# Mutating a helical minibinder against a bacterial hydrolase-like domain

The target was a KANL3/Tex30 alpha/beta hydrolase-like domain-containing protein from Pseudomonadota. Its site consisted mostly of loops rich in proline, glycine, arginine and lysine.

Target sequence: MPNETPTLMDGPPNGWRLLLAHGAGAPMDSDWMTDVARGLADGGVRVIRFEFPYMAARRADGRRRPPDREAVLLDTWRHMIAAHGPAERVVIGGKSMGGRMASLVADAESTRGLLCLGYPFHPPGKPERTRTAHLAALRTPALFCQGTRDPMGGPDAVAAATLAPGIRLCWLEDGDHGFKPRKASGRTHAQAIAEAVAASLAFIRDPTGART

Starting 94-residue binder: GKEEQEKEETEQFNATAKQLEKSSEAKKVDNAIGIIGYEMEAFDVKDPKIVKKYKELKELFEDNEENPEVLKEIKEELLKVLKLVLEEVKKVFK

Co-folded model of the target and the binder:
């Protein structure tokens, strides 16, 4: 198994540590990933972005690939947690698929927290195929930032799910899967990203809310 | 009198029901736009004709969210775009 997982690091070396995974179609250095990572880093978080093997391969040769099998994605998560641990001092999370894979290892790895940015509650167009069974018993504190117009998980999908009490929601009003609001909303994409970053900073600093 | 009040209430109900129907169709179109956009991003669909048509339909939707005849046209065109997008996605799995 090659140990060359592409990685970018932002923020102070002594900051609260976040491992941040990309979604299915965009690399770790997309504009969206960069805006979120830098916003968190400006708030004092040590943000560690990385790429799953299929995306690293695409970066190397430019060829489109489907996402890796789940087992490979989960193994990548375990590798990154081990490399940047101890797990109890690290928040893990990501965009869409990346956050969902994090949610599948968070309890077993005993991570400090789980941050899901656009959690895909179901596949596109198939709301009955839920991806939430493990979230009912999740012990890891979590923040889910969701757009209210996300076709993979809006308010109806969330209301229908059984979510553990340690999962908190941050709704991005009028936001789609990438938190982008419509022109008519009067909100900008930058405003929505800033709201998600602010909620994420507060969460990362105090995942249980116990210090209040 | 009573007859005028009942007529006004019926007209208000019919107008409100029609407005709710329009909103439901706009939600359906918006959801389809989101689904297509997700598939294009997830599988890196970059065909310029597909990208251009998708963007045009999204802009047309945003300017016409309350126009049922335009929404009907957008819906039909989005299904054509979705078919093309799914054909491109199949190429990724070869």
């Amino acid at each position: 198994m090659p140990n060359e997982t592409p990685t970018l690091m932002d923020g102070p070396p002594n900051g609260w540590r976040l491992l941040l995974a990309h979604g299915a179609g965009a690399p770790m250095d997309s504009d969206w990933m960069t805006d979120v990572a830098r916003g968190l880093a400006d708030g004092g978080v040590r943000v560690i972005r990385f790429e799953f093997p299929y995306m690293a391969a695409r970066r190397a040769d430019g060829r489109r690939r489907p996402p890796d099998r789940e087992a490979v994605l989960l193994d990548t998560w375990r590798h990154m947690i081990a490399a940047h641990g101890p797990a109890e001092r690290v928040v893990i999370g990501g965009k869409s698929m990346g956050g969902r894979m994090a949610s599948l290892v968070a309890d077993a790895e005993s991570t400090r927290g789980l941050l899901c940015l656009g959690y895909p509650f179901h596949p596109p167009g198939k709301p009955e195929r839920t991806r939430t069974a493990h979230l009912a018993a999740l012990r890891t504190p979590a923040l889910f930032c969701q757009g209210t117009r996300d076709p993979m998980g809006g308010p109806d999908a969330v209301a229908a799910a059984t979510l553990a009490p340690g999962i908190r929601l941050c709704w991005l009003e009028d936001g789609d899967h990438g938190f982008k609001p419509r022109k008519a909303s009067g909100r900008t994409h930058a405003q929505a990203i800033a709201e998600a970053v602010a909620a994420s900073l507060a969460f990362i600093r105090d995942p249980t809310g116990a210090r209040t | 009198g009573k007859e005028e009040q009942e007529k006004e209430e019926t007209e208000q109900f019919n107008a409100t029901a029609k407005q709710l129907e329009k909103s439901s169709e706009a939600k359906k179109v918006d959801n389809a736009i989101g689904i297509i956009g997700y598939e294009m991003e997830a599988f890196d669909v970059k065909d310029p004709k597909i990208v251009k048509k998708y963007k045009e339909l999204k802009e047309l939707f945003e300017d016409n969210e309350e126009n049922p005849e335009v929404l009907k046209e957008i819906k039909e065109e989005l299904l054509k775009v979705l078919k093309l997008v799914l054909e491109e996605v199949k190429k990724v799995f070869k």

All structures and binding changes here came from computation, with nothing measured experimentally. Each candidate was built on, and compared with, the parent, meaning the best design so far.

## A42E+D63T

Predicted binding was much weaker with A42E+D63T. Binder Ala42, in helix 2, had grazed target Ala24 and Gly25, while Glu42 packed against Ala24. In helix 3, Thr63 gave up the aspartate's salt bridge to target Lys183. Either the lost ion pair or a carboxylate beside a nonpolar loop could have been responsible.

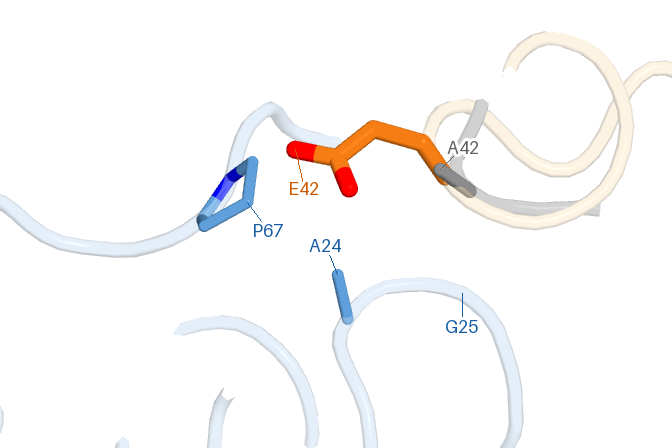
A42E near target Ala24, Gly25 and Pro67, with the old side chain gray, the new one orange and the target blue. In every panel, a dashed line is a polar contact in that particular model; the description keeps to bonds found in a majority of the models.

## F43E+D44E+D63T

This combination was a large predicted loss. Binder Phe43 had lightly touched target Arg64 and Pro67, and Asp44 had rested against Arg58 and Arg64. The candidate could not be placed reliably, so its contacts were unknown. Extra negative charge was evidently no guarantee of a fit to this basic patch.

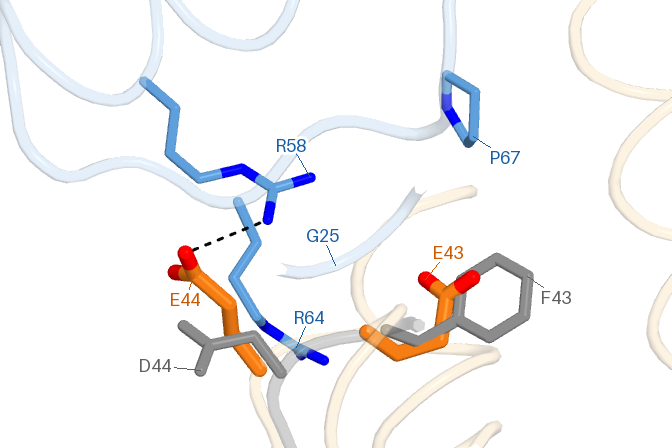
F43E and D44E with target Gly25, Arg58, Arg64 and Pro67.

## D44L+E59D

D44L+E59D was expected to enhance affinity and became the parent. In the loop after helix 2, Leu44 kept the packing on target Arg58 and Arg64 and the backbone hydrogen bond to Arg64. Leucine may have suited the aliphatic stems of those arginines, although it was not tested alone. Position 59 had no lasting contact before or after.

Elsewhere, binder Gln5 gained a hydrogen bond to the target's Pro67 backbone, while Gln12 and Asn31 settled against target Pro123 and Pro151, respectively.

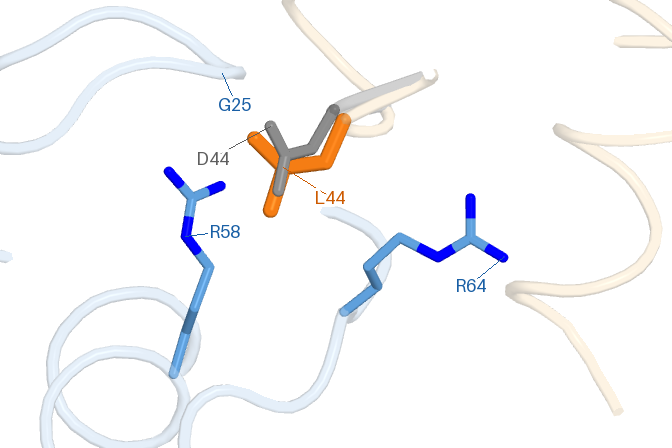
D44L beside target Gly25, Arg58 and Arg64.

## E66K

E66K was predicted to stabilize the complex and was carried forward. Neither side chain at this loop position held a target contact, though binder Glu62 now packed on target Lys183. The charge reversal may have acted indirectly, but the contacts left the cause unclear.

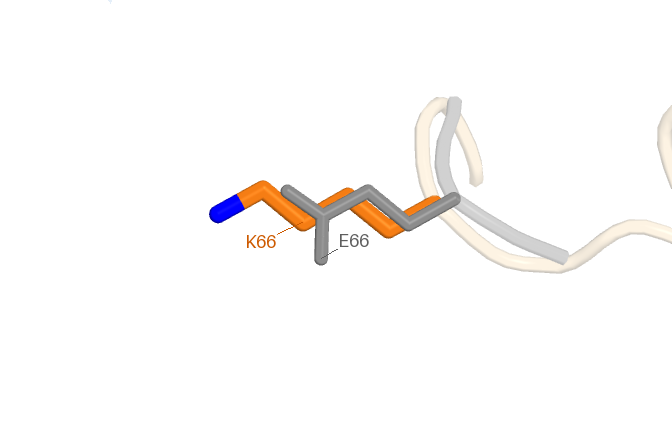
E66K, with no target residue near enough to show.

## Q12W

Predicted binding was essentially unchanged by Q12W, so the parent stayed. In helix 1, tryptophan extended the glutamine's contact with target Pro123 to include Pro124. Aromatic rings often pair well with proline, but the added surface brought no clear benefit.

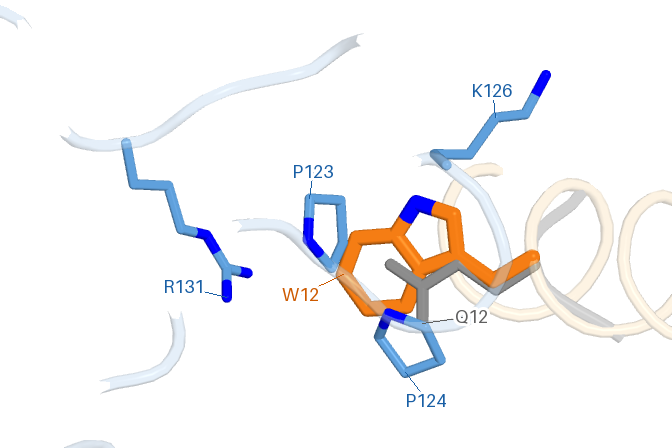
Q12W near target Pro123, Pro124, Lys126 and Arg131.

## E65M

E65M was about level by the score and was not kept. Methionine preserved this loop residue's packing on target Arg182 without the salt bridge. Binder Glu62 and Asp63 also let go of target Lys183, suggesting that these ion pairs were dispensable.

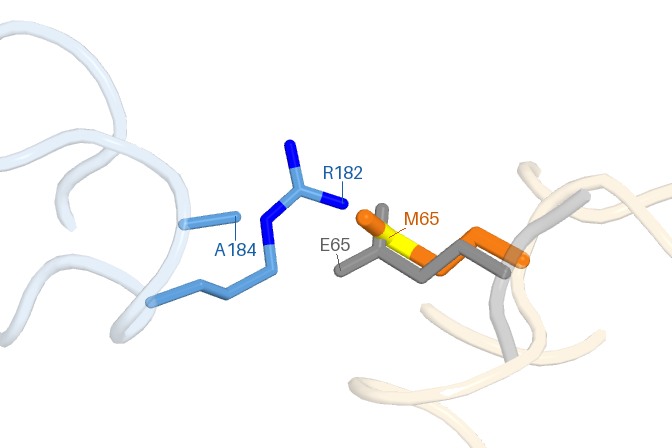
E65M beside target Arg182 and Ala184.

## E11K+D30S

E11K+D30S was expected to reduce affinity sharply. Binder Glu11 and Asp30 had formed salt bridges with target Lys126 and Arg149, respectively. Both acids were gone, and no dependable binding mode emerged. At least one of the two positions probably mattered.

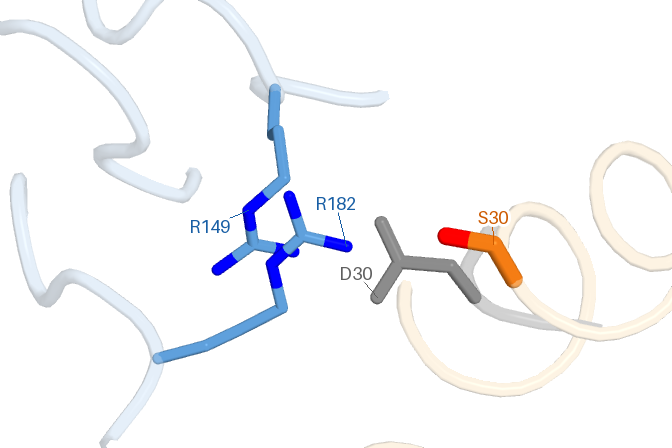
D30S with target Arg149 and Arg182.

## Q5M+I35A+E41D

These mutations were predicted to destabilize the complex substantially. Met5 traded the hydrogen bond to target Pro67 for packing. In helix 2, Ala35 reached only Pro124, whereas isoleucine had also covered Pro151. Asp41 lost the glutamate's salt bridge to target Lys95 and only brushed Gly25. Shortening two neighboring interface side chains plausibly loosened the fit.

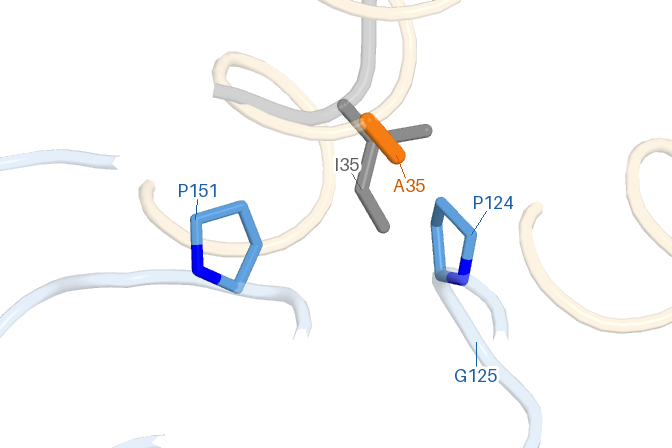
I35A near target Pro124, Gly125 and Pro151.

## Q5M+I35K

Q5M+I35K was far inferior by the score. Met5 again packed on target Pro67, and Lys35 touched Pro124 but missed Pro151. Binder Tyr38 lost Pro124 and Leu44 lost its backbone hydrogen bond, although Thr16 gained one to the Pro124 backbone. A flexible, charged side chain may have fitted poorly between the prolines.

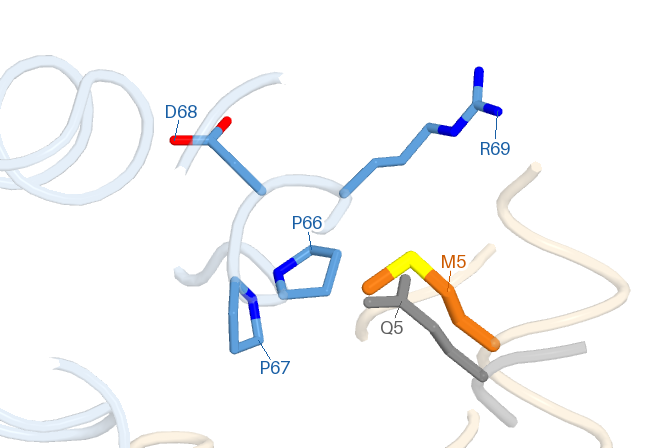
Q5M beside target Pro66, Pro67, Asp68 and Arg69.

## E39L+F43M+L44K

The prediction here was a large loss. Leu39 dropped a marginal contact with target Pro124. Met43 retained Pro66 but lacked the phenylalanine's Pro67 packing and backbone hydrogen bond to Arg64. Lys44 lost its own bond to Arg64 and placed positive charge beside target Arg58, so repulsion may have compounded the poorer packing.

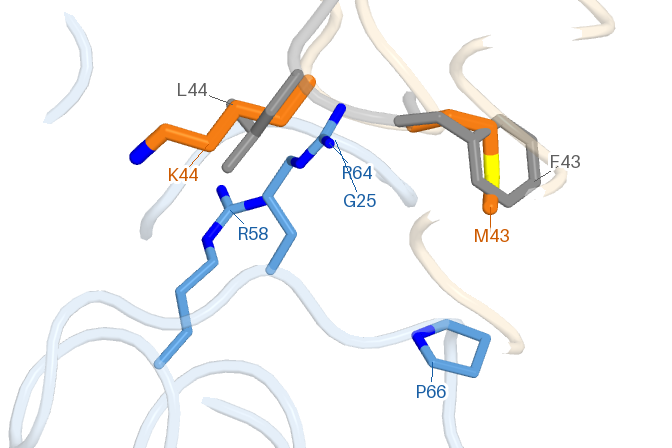
F43M and L44K with target Gly25, Arg58, Arg64 and Pro66.

## N31R

N31R alone made predicted binding much weaker. Both side chains at this helix 2 position only skimmed target Pro151, and the salt bridge from binder Glu88 to target Arg64 disappeared. Those contacts did little to explain so large a drop. Arginine's bulk or charge may have been unwelcome on this basic surface.

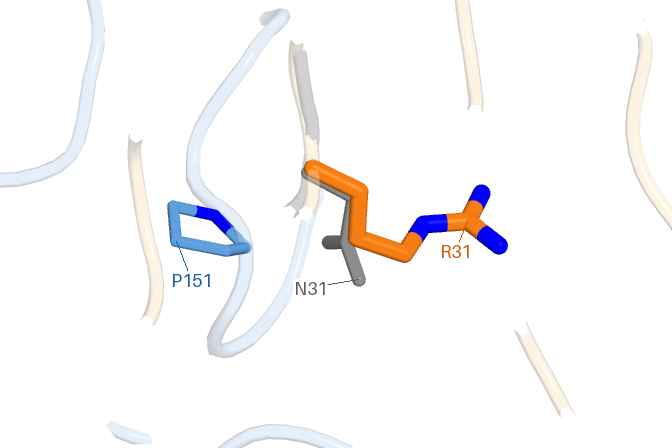
N31R next to target Pro151.

## E11D+N31K+K58N

E11D+N31K+K58N was expected to reduce affinity considerably. The shorter Asp11 lost the salt bridge to target Lys126, which binder Glu8 took up instead. Lys31 made no stable contact, and binder Gln5, Gln12 and Ile35 each lost a proline partner. Asn58 removed a like-charge approach to target Lys180, but any benefit was apparently outweighed.

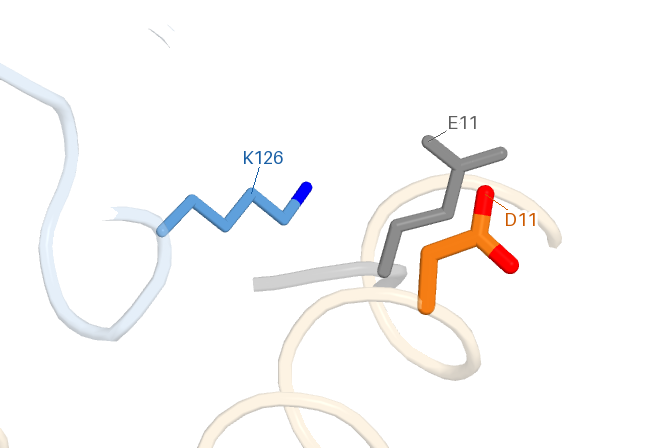
E11D next to target Lys126.

## Q5L

Q5L left predicted affinity about the same and was not adopted. Leucine only grazed target Pro67, giving up the hydrogen bond, and the Glu88 salt bridge vanished again. Neither interaction appeared essential. This hinted that position 5 was not the main problem in the Q5M candidates.

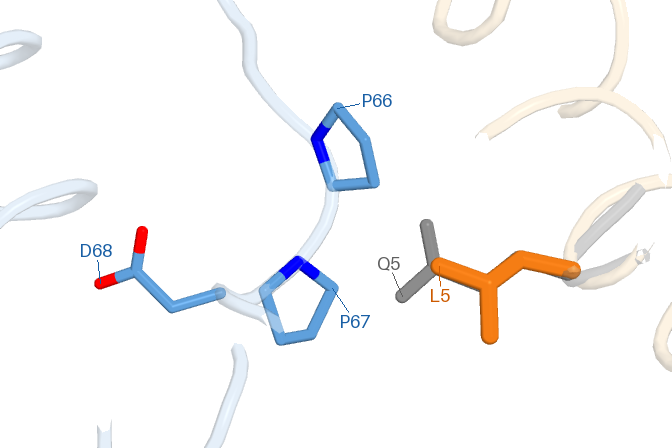
Q5L near target Pro66, Pro67 and Asp68.

## Y38I

Y38I produced no clear predicted change, and the parent remained. Isoleucine kept the tyrosine's packing on target Met152 and His177 while exchanging Pro124 for Pro151. Hydrophobic bulk seemed sufficient at this helix 2 position, even without a ring or hydroxyl.

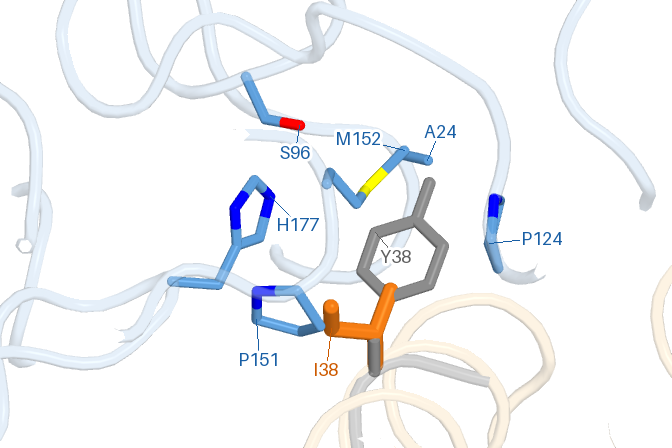
Y38I among target Ala24, Ser96, Pro124, Pro151, Met152 and His177.

## E9T+A42K+V70I

This set was a predicted gain and became the parent. Lys42 packed on target Ala24 and Pro67, where alanine had made only glancing contact with Ala24 and Gly25. Binder Ala15 gained target Gly125, while Glu62 lost Lys183 and Val92 lost Pro66.

Positions 9 and 70 stayed off the interface. Lysine's long aliphatic stem, which reached a proline that Glu42 had not, was therefore a plausible contributor, though no candidate isolated it.

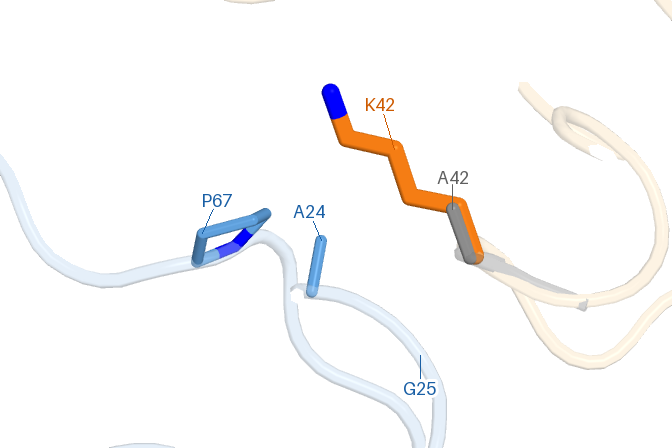
A42K beside target Ala24, Gly25 and Pro67.

## E11D+I35L+E41H

Predicted binding fell steeply with E11D+I35L+E41H. Asp11 again barely reached target Lys126, and Leu35 missed Pro151 despite being an isomer of isoleucine. His41 added target Ala26 to the existing Gly25 contact. Binder Gln12, Ala15 and Asn31 also lost packing, suggesting that even conservative swaps could disturb the fit.

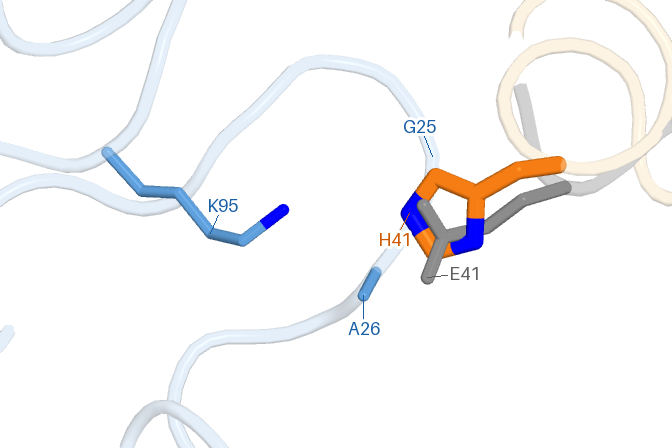
E41H near target Gly25, Ala26 and Lys95.

## A15L+E41Y

A15L+E41Y was predicted to destabilize the complex strongly. Binder Ala15 had nestled against target Gly125 and Lys126, but leucine only brushed Lys126. Tyr41 packed on target Ala24 and Gly25 and hydrogen-bonded to their backbone. Meanwhile, the salt bridges from binder Glu11 to Lys126 and from Lys27 to Asp156 broke. The larger side chains may have gained local contacts at the expense of the overall fit.

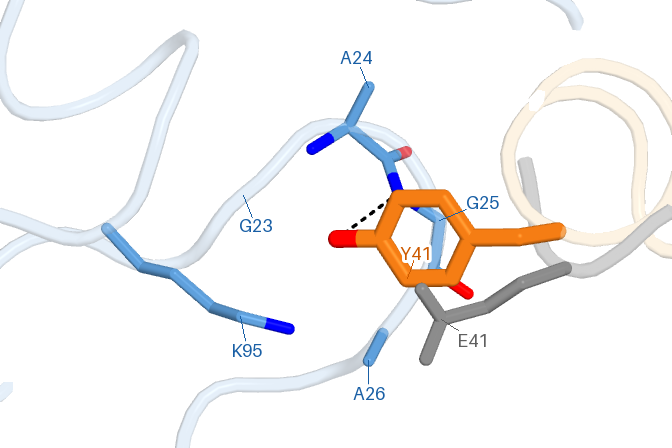
E41Y with target Gly23, Ala24, Gly25, Ala26 and Lys95.

## The resulting design and the target's preferences

The best design carried E9T+A42K+D44L+E59D+E66K+V70I. It was far superior to the start by the score, with a confidently modelled interface.

Final sequence: GKEEQEKETTEQFNATAKQLEKSSEAKKVDNAIGIIGYEMEKFLVKDPKIVKKYKELKDLFEDNEKNPEILKEIKEELLKVLKLVLEEVKKVFK

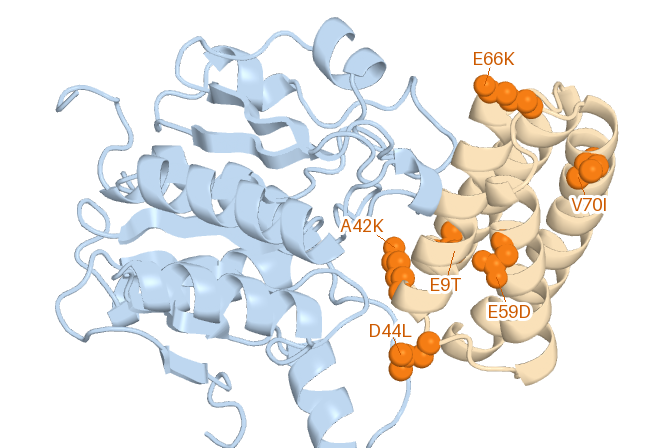
The final complex, with the target pale blue, the binder pale orange and the changed side chains as orange spheres.

The predictions favored nonpolar packing along helix 2 and the following loop. Binder Ile35 spanned target Pro124 and Pro151, and tyrosine or isoleucine at 38 covered Met152 and His177. Lys42 and Phe43 lay against Ala24, Pro66 and Pro67, while Leu44 met Arg58 and Arg64, with Val92 and Phe93 packing on the same target loop.

Around that core, the models favored keeping binder Glu11 paired with target Lys126 and Asp30 with Arg149, along with a small residue at 15 and glutamate at 41. Positions 5, 12 and 65 tolerated the hydrophobic replacements tested singly, and lysine was preferred to glutamate at 66.

The predictions argued against positive charge at 31 or 44, shortening Glu11, and replacing Ile35 or Glu41. Apart from N31R, these warnings came from combined mutations, so their individual costs remained uncertain.